# Minibinder designs against a Caudoviricetes DNA binding protein

The target was a DNA binding protein from unclassified Caudoviricetes, possibly a single domain of it.

Target sequence: MAQKHTPTKAGNNLNQMRIMAGHTQQSLADAAGVSQKTISAIETGRIPFPTIQTAFSLAQALDCEPDDFMEFTFKKKPKTSTKLSSLKKKLSK

Starting binder sequence: MSEAQEVYQYLLKQGDPEIVAKYVNLFHINYQPYSRKKREGEPVSDKEFQKELLKIAKEMKKEIPSKELQLNIAYFFYDYFDDNFKVLIDYLQ

Modelled complex:
Amino acid sequence: MAQKHTPTKAGNNLNQMRIMAGHTQQSLADAAGVSQKTISAIETGRIPFPTIQTAFSLAQALDCEPDDFMEFTFKKKPKTSTKLSSLKKKLSK
Amino acid sequence: MSEAQEVYQYLLKQGDPEIVAKYVNLFHINYQPYSRKKREGEPVSDKEFQKELLKIAKEMKKEIPSKELQLNIAYFFYDYFDDNFKVLIDYLQ
Repeated sequence: MAQKHTPTKAGNNLNQMRIMAGHTQQSLADAAGVSQKTISAIETGRIPFPTIQTAFSLAQALDCEPDDFMEFTFKKKPKTSTKLSSLKKKLSK
Repeated sequence: MSEAQEVYQYLLKQGDPEIVAKYVNLFHINYQPYSRKKREGEPVSDKEFQKELLKIAKEMKKEIPSKELQLNIAYFFYDYFDDNFKVLIDYLQ
């Protein structure tokens, strides 16, 4: 009857956003460059915490925020407040 | 692409991408259960979480010889994820 997994923020959000965007699991997998198996595992809760790279790839494909697939919300205050923003500038060329 | 994703891509380019991804994902994955518990009102221990972060940082120093890259990874987590990651900056500098 029920799958042996715990509902997760990432799984619930991924399922909802994928369907709203008109994607099957396979079409989202193709768009995000991940396997359909990974999407299914996240949605069912078998993978409760996607890797950071998977979260970034899904967010880009769905045009949403990566923290939609994470158990936190990115901190607001340091958008470019450290030397990392300077590093980003140098390397984006 | 989000700013956090752009910084992550710069970190991958700054070192061996496989090794950088390994440690970024270790910090990310260890943060998720702590953040979920905190969001859901479960008791959490900052001291125990910081202890786990320092265990990962100790291993990272063995595989990432560049102190600049070590600190850039620490600042990525401090700037975007959680104030508890300050212990990494204090340890690595």

Every structure and outcome here reflects a computational prediction of the interface rather than a laboratory measurement.

## The binder's N terminus and helix 2

The first design introduced S2M/V7L into the starting binder, which served as the parent sequence until a design outperformed it. Binder Ser2 had rested against target Pro66, and Val7 in helix 1 had grazed target Leu84. As a result of S2M/V7L, predicted affinity was lost, and the pair was dropped. Leu7 made fuller contact with Leu84, but Met2 found no stable partner, a loss that may have outweighed the gain.

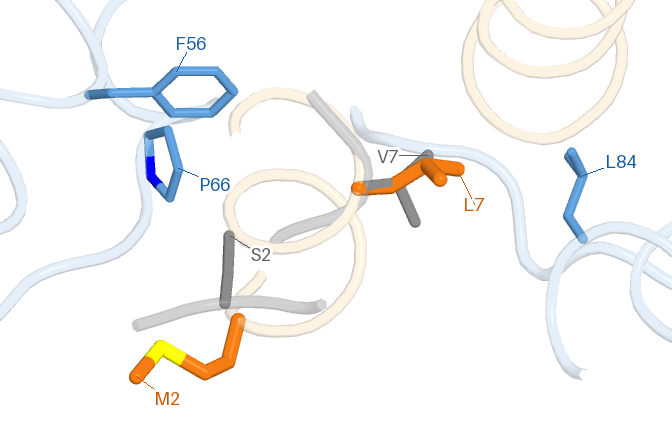
S2M/V7L near target Phe56, Pro66 and Leu84, with old side chains gray, new ones orange and target residues blue. Here and below, any dashes link polar atoms that lie close in one sampled model; the description keeps to bonds found in a majority of the models.

Q32N shortened a helix 2 side chain that had lain against target Phe49, Glu71 and Phe72 and hydrogen bonded to the Glu71 backbone. What it produced was weaker predicted binding. Asn32 retained only Phe49. Binder His28 picked up target Phe72 but left Met70, and binder Asn25 and His28 lost their hydrogen bonds to the target backbone. In these surroundings, the shorter amide apparently could not reach Glu71 without unsettling the helix.

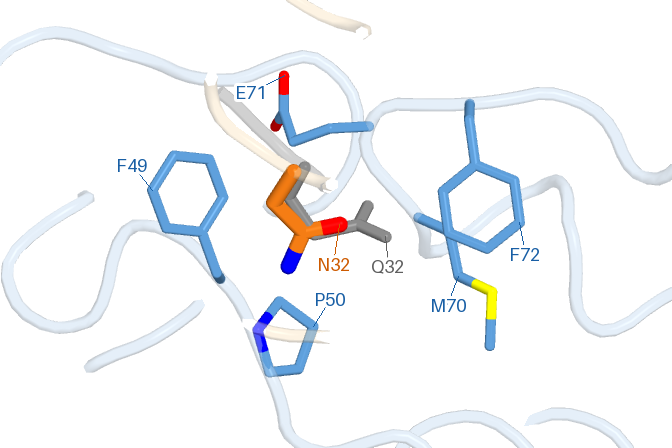
Q32N with target Phe49, Pro50, Met70, Glu71 and Phe72.

Q32V exchanged the same glutamine, and its bond to the target backbone, for a small branched hydrocarbon. This variant showed poorer binding in the prediction. Val32 touched target Phe49 and Glu71, but its side chain could not hydrogen bond, and the backbone bonds from binder Asn25 and His28 disappeared again. The site seemed to need a well-placed polar group.

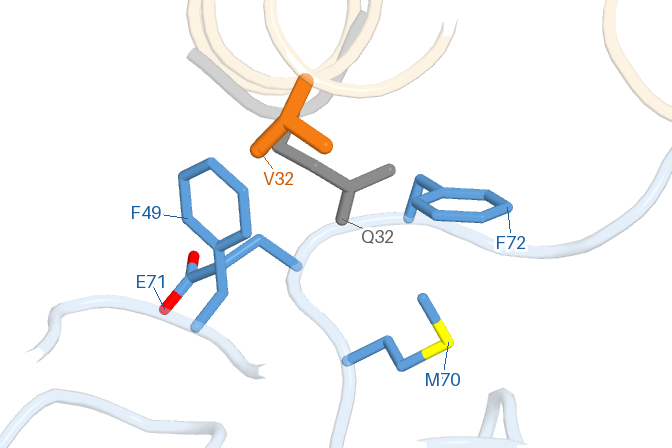
Q32V with target Phe49, Met70, Glu71 and Phe72.

S2V replaced only the binder serine beside target Pro66. With S2V, the modelled complex seemed more loosely bound. Val2 lay against target Lys88 instead, and binder Gln5 lost its hydrogen bond to target Gln60. The bulkier residue may have shifted how the start of helix 1 met the target.

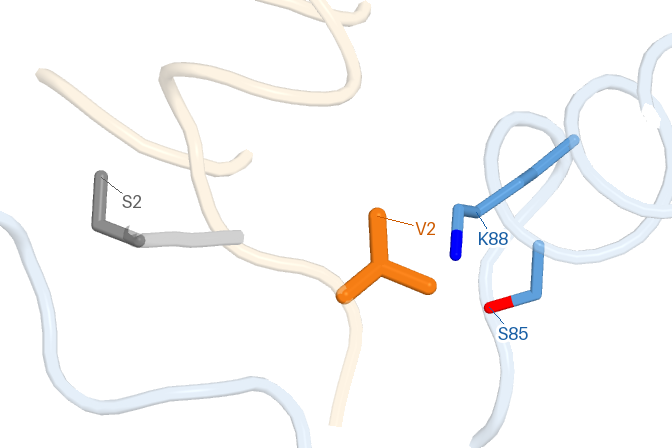
S2V with target Ser85 and Lys88, the old binder laid onto the new pose.

## Helix 1 and the region around helix 4

The Y8L/D82V variant was built from the parent sequence, in which Tyr8 of helix 1 covered target Ile52 and Phe56, and the loop residue Asp82 brushed target Lys75. It was predicted to be by far the weaker binder. No reliable bound arrangement emerged, so new contacts could not be read. Removing an aromatic ring from a hydrophobic patch was a plausible cause, though D82V could also have contributed.

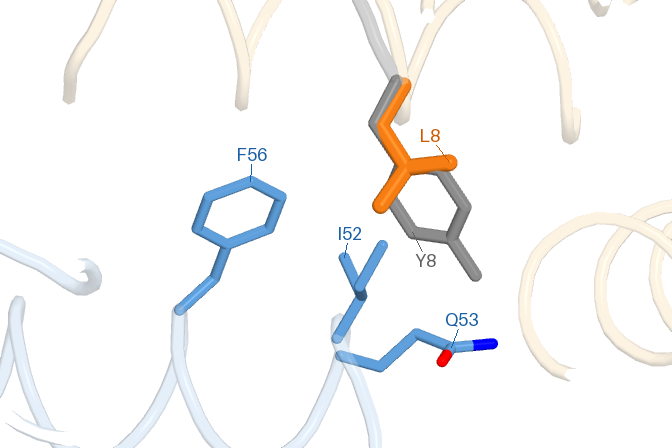
Y8L with target Ile52, Gln53 and Phe56.

Q5L altered a helix 1 residue that had leaned on target Phe56 and hydrogen bonded to target Gln60. As a result, computed affinity fell. Leu5 touched both residues, but the hydrogen bond was gone. Hydrophobic contact was probably a poor substitute for an amide at this polar edge of the patch.

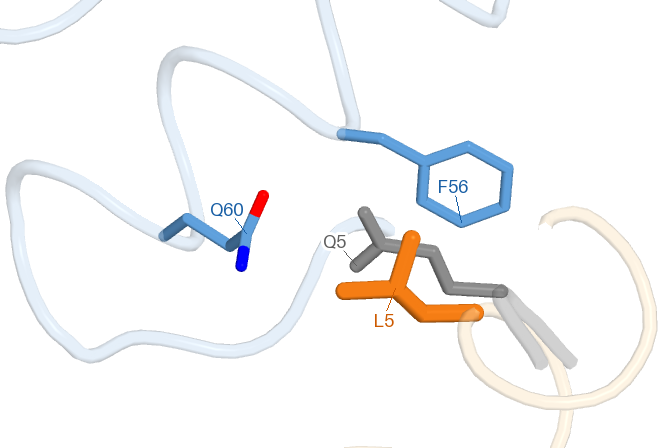
Q5L with target Phe56 and Gln60.

D79T removed a negative charge from binder helix 4, where Asp79 had only skimmed target Lys75, Ser81 and Leu84. What it produced was essentially unaltered predicted binding, and the parent sequence was kept. Thr79 made similarly faint contact with target Lys75 and Leu87, while binder Val7 took over from Tyr10 against Leu87. The aspartate had probably contributed little.

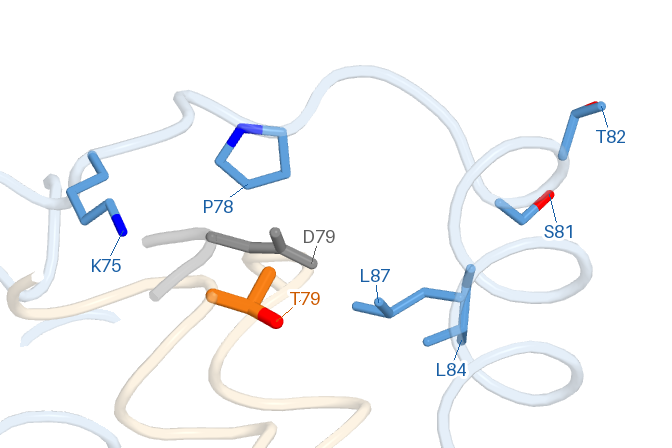
D79T with target Lys75, Ser81, Leu84 and Leu87.

A4W put a large ring into helix 1, where the alanine methyl had nestled against target Phe56 and Phe74. The variant showed poorer modelled binding. Trp4 kept Phe56, reached target Met70 and hydrogen bonded to target Asp67, but left Phe74. Binder Gln5 switched from target Gln60 to Glu65, and binder Val24 came away from target Ile52. Despite its new contacts, the ring seemed to have pushed the binder out of a close fit.

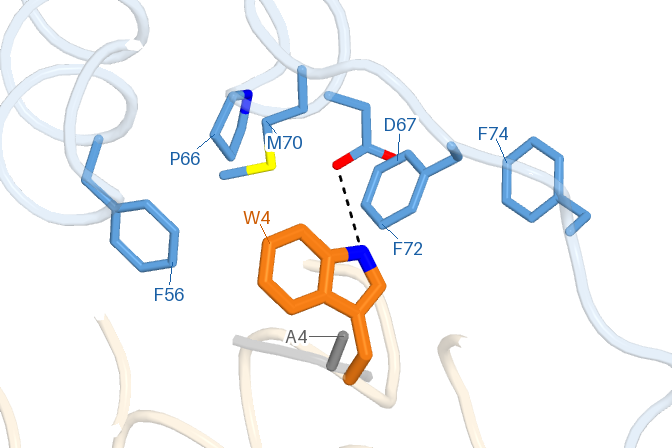
A4W with target Phe56, Asp67, Met70 and Phe74.

K13I/D79Y combined a replacement at binder Lys13, which had no lasting target contact, with another at the lightly engaged Asp79. With this pair, the predicted complex seemed more loosely bound. Ile13 stayed clear of the target, while Tyr79 settled against target Lys83 and Leu84. These contacts did not explain the decline.

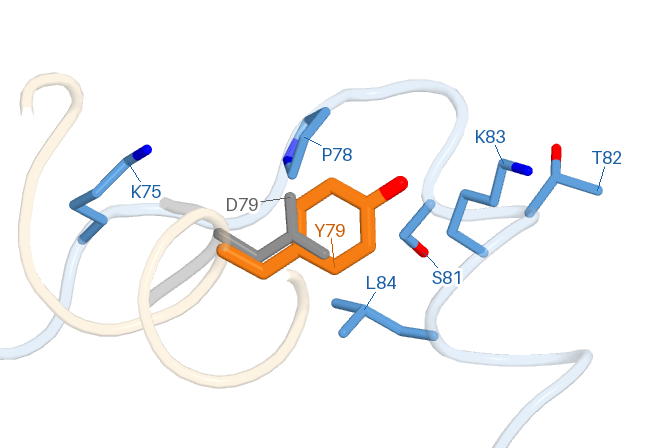
D79Y with target Lys75, Ser81, Lys83 and Leu84.

## Helices 1 and 2 and the target's C-terminal region

The E6K/Q32N variant was built from the parent sequence, still the starting binder. Its Glu6 had no regular target partner, whereas Gln32 bridged target Phe49, Glu71 and Phe72. The variant was computed to be the weaker binder, and its position on the target was too uncertain to assign contacts. The result agreed with Q32N alone, leaving the effect of the charge reversal unknown.

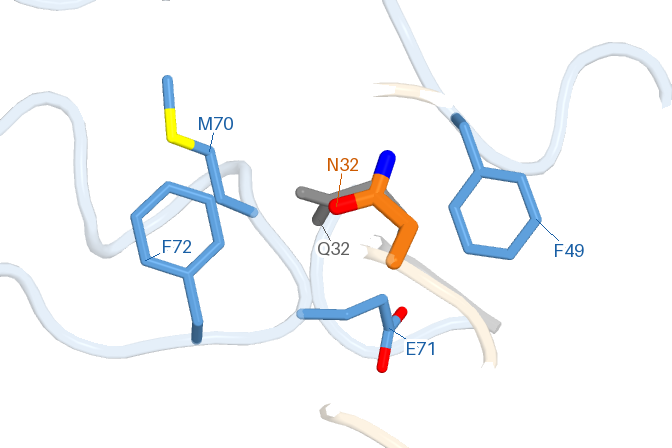
Q32N, from the E6K/Q32N design, with target Phe49, Met70, Glu71 and Phe72.

Q9E/H28Y changed binder Gln9, which had not engaged the target, and His28 in helix 2, which had touched target Thr51, Ile52 and Met70 and hydrogen bonded to the Pro50 backbone. As a result, predicted affinity was neither gained nor lost, and the pair was not kept. Glu9 remained unpartnered. Tyr28 added contact with target Phe72 but lacked the Pro50 bond, and binder Phe81 left target Ile52. Gains and losses may have cancelled.

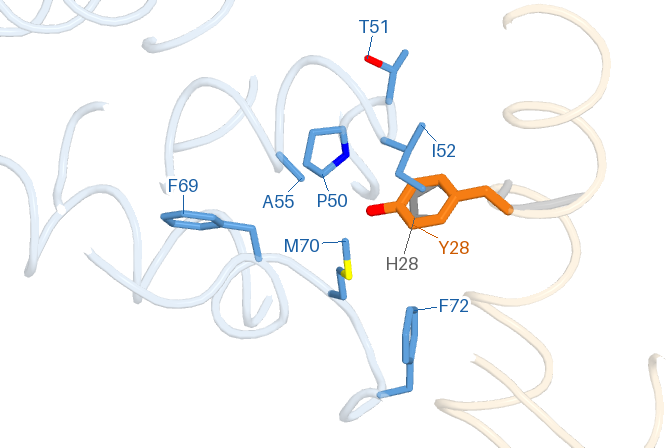
H28Y with target Pro50, Thr51, Ile52, Met70 and Phe72.

E3D/Y10T shortened two helix 1 side chains facing the target's C-terminal region. Glu3 had formed a salt bridge with target Lys88, and Tyr10 had lain against target Leu87 and Leu91. What the pair produced was tighter predicted binding, and this design became the parent sequence. Asp3 just grazed target Leu84, Thr10 had no consistent contact, and binder Tyr75 left target Lys83. Lost contacts did not readily explain a gain, but they suggested that holding this lysine-rich tail was dispensable. Neither replacement could be credited separately.

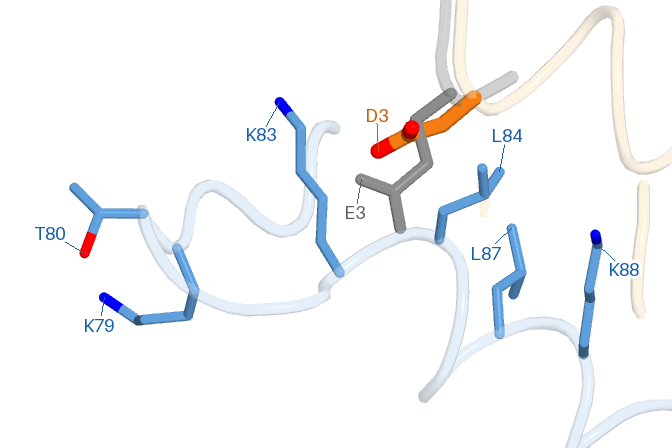
E3D with target Lys79, Lys83, Leu84, Leu87 and Lys88.

R36E/Y78D added two acids to the new parent sequence. Arg36 in helix 2 had touched target Phe49 and Glu71, and Tyr78 in helix 4 had hydrogen bonded through its backbone to target Lys75. This variant showed much poorer predicted binding. Glu36 lost Glu71 and hardly reached Phe49, while Asp78 kept the backbone bond and formed a salt bridge with target Lys79. Binder Ala4 also left target Phe74, and Asn25 lost its bond to target Ile52. Repulsion between Glu36 and Glu71 was a likely factor, though losing the Tyr78 ring may also have mattered.

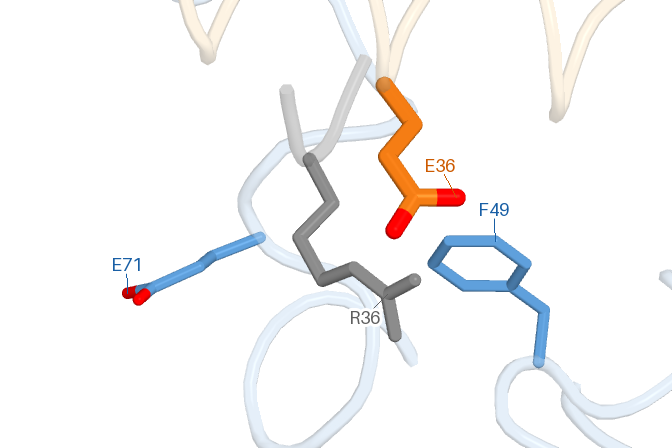
R36E with target Phe49 and Glu71.

S2V/D3Q changed binder Ser2, which sat against target Pro66, and neutralized Asp3, which lightly touched target Leu84. With this pair, the modelled complex seemed far more loosely bound. Neither new residue held on to the target. S2V had already been unfavorable alone, and removing an acid near the target's basic tail may have added to the cost.

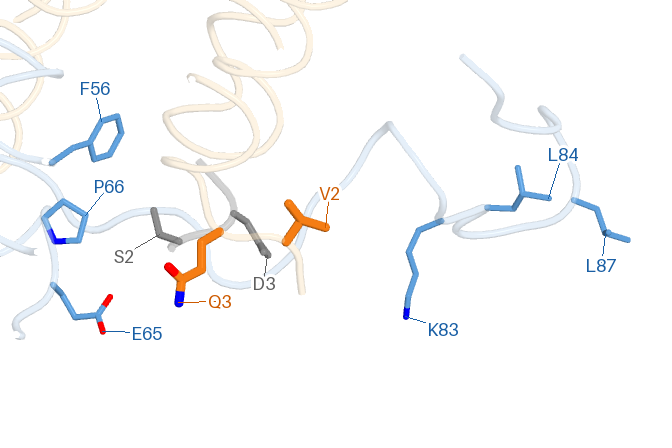
S2V/D3Q with target Phe56, Pro66, Lys83 and Leu84.

The D3E/R36H variant was built from the same parent sequence, lengthening the acid near target Leu84 and replacing the arginine beside target Phe49 and Glu71. It was predicted to be the weaker binder. Glu3 formed a salt bridge with target Lys77, and His36 kept both neighbors and hydrogen bonded to Glu71. The contacts looked favorable and left the outcome unexplained, although a mostly neutral histidine may have complemented Glu71 less well than arginine.

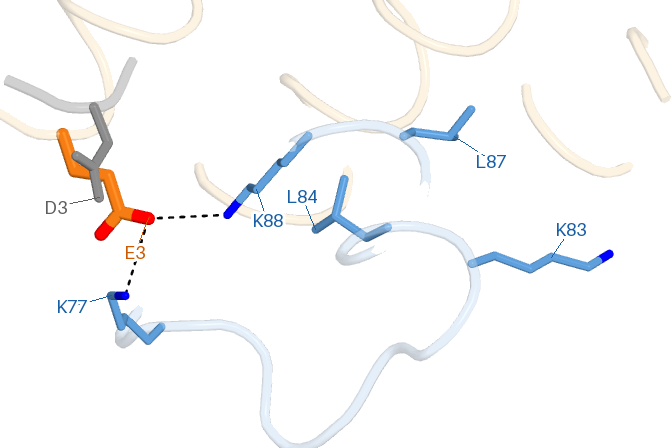
D3E with target Lys77, Lys83, Leu84 and Lys88.

## Helix 2 and the target's Phe49 and Phe72 loops

H28Y/P33I changed two residues in binder helix 2. His28 had bonded to the target Pro50 backbone and touched Thr51, Ile52 and Met70, while Pro33 had rested on target Phe49. As a result of the pair, predicted affinity was gained, and this design became the parent sequence. Tyr28 again traded the Pro50 bond for contact with Phe72, and Ile33 stayed on Phe49. Binder Gln9 gained a hydrogen bond to target Gln53, and Arg36 a salt bridge with target Glu71, though Ser35 lost its bond to the Glu71 backbone. Removing a proline may have relaxed the helix. However, the earlier, neutral H28Y design also differed at positions 3, 9 and 10, so P33I could not take the credit alone.

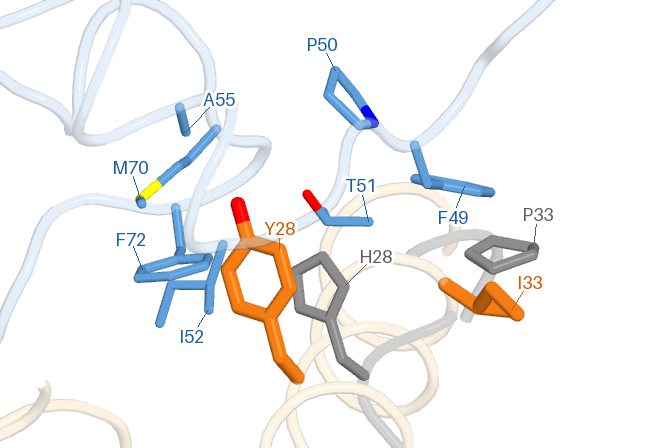
H28Y/P33I with target Phe49, Pro50, Ile52, Met70 and Phe72.

Q32N was then made in this parent sequence, where Gln32 touched target Phe49, Met70, Glu71 and Phe72 and bonded to the Glu71 backbone. What it produced here was tighter computed binding, and it was carried forward. Asn32 gave up Met70 but this time kept the other contacts and the backbone bond. Binder Tyr28 gained target Phe49 and a hydrogen bond to the Pro50 backbone, and Ser35 reached target Phe72. Binder Ile33 and Arg36 left Phe49, and Arg36 lost its salt bridge. A replacement that had hurt the starting binder now helped, perhaps because the shorter amide let the helix carrying Tyr28 and Ile33 sit closer.

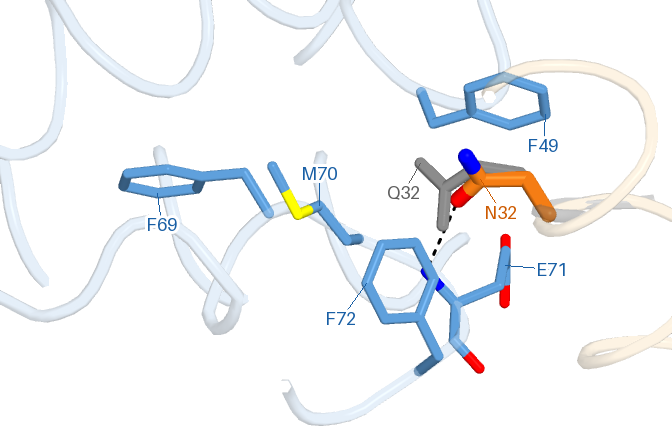
Q32N with target Phe49, Met70, Glu71 and Phe72.

D3E/N32Q restored two longer side chains. Binder Asp3 had by then formed a salt bridge with target Lys79, and Asn32 lay against target Phe49, Glu71 and Phe72. The variant showed poorer predicted binding and was dropped. Glu3 had no stable partner. Gln32 regained target Met70, but binder Tyr28 lost Phe49 and its Pro50 bond, and Ser35 lost Phe72. This mirrored the previous design, suggesting that Asn32 supported the fit of Tyr28, although D3E may have shared responsibility.

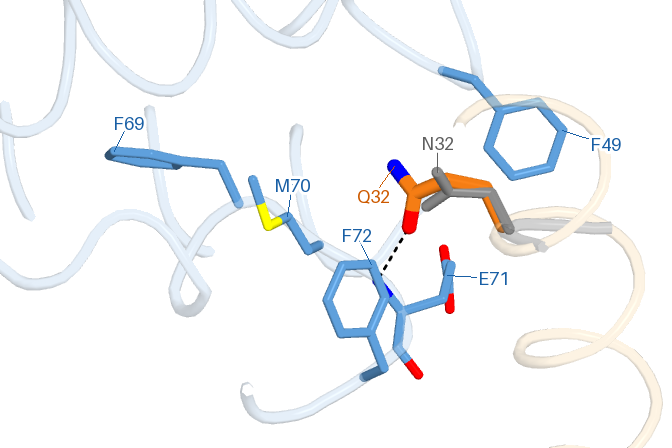
N32Q with target Phe49, Met70, Glu71 and Phe72.

## The resulting interface

The best design carried E3D/Y10T/H28Y/Q32N/P33I. It was predicted to bind far better than the starting binder, with a well-defined interface.

Final binder sequence: MSDAQEVYQTLLKQGDPEIVAKYVNLFYINYNIYSRKKREGEPVSDKEFQKELLKIAKEMKKEIPSKELQLNIAYFFYDYFDDNFKVLIDYLQ

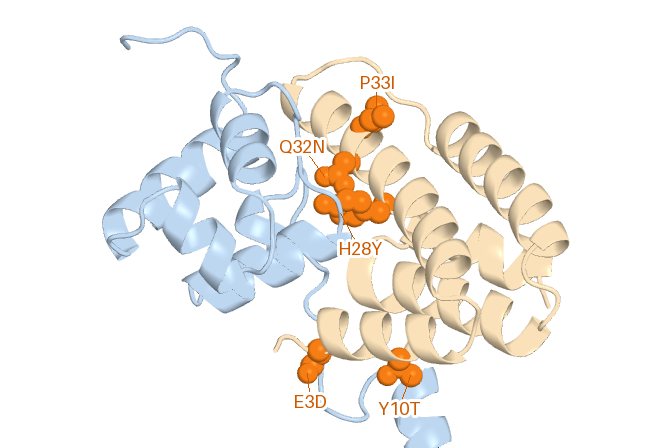
The whole final complex, with the target pale blue, the binder pale orange and side chains that differ from the start as orange spheres.

The predictions favored close coverage of the target's hydrophobic residues. Binder Ala4 and Tyr8 covered target Phe56, while Tyr8, Val24 and Phe76 surrounded target Ile52, and Tyr80 and Phe81 met target Phe74. Position 4 appeared to need a small side chain, and position 8 probably an aromatic one. In helix 2, Tyr28 spanned target Phe49, Ile52, Met70 and Phe72. The favored partner at position 32 was an amide able to reach the target Glu71 backbone: glutamine in the starting helix, but asparagine alongside Tyr28 and Ile33.

Polar contacts bordered this core. Binder Gln5 and Gln9 bonded to target Gln60 and Gln53, and binder Asn25 and Tyr80 to the target backbone. Arg36 and Arg39 faced target Glu71, while Asp3 and Asp83 paired with target Lys79 and Lys75, although several of these residues were never varied alone.

The predictions argued against bulk at position 4, hydrophobic replacements at positions 2, 5 and 32, and probably an acid facing target Glu71. Extra contact with the target's C-terminal tail brought no predicted benefit, so the models favored preserving the central packing and its hydrogen bonds over reaching for that tail.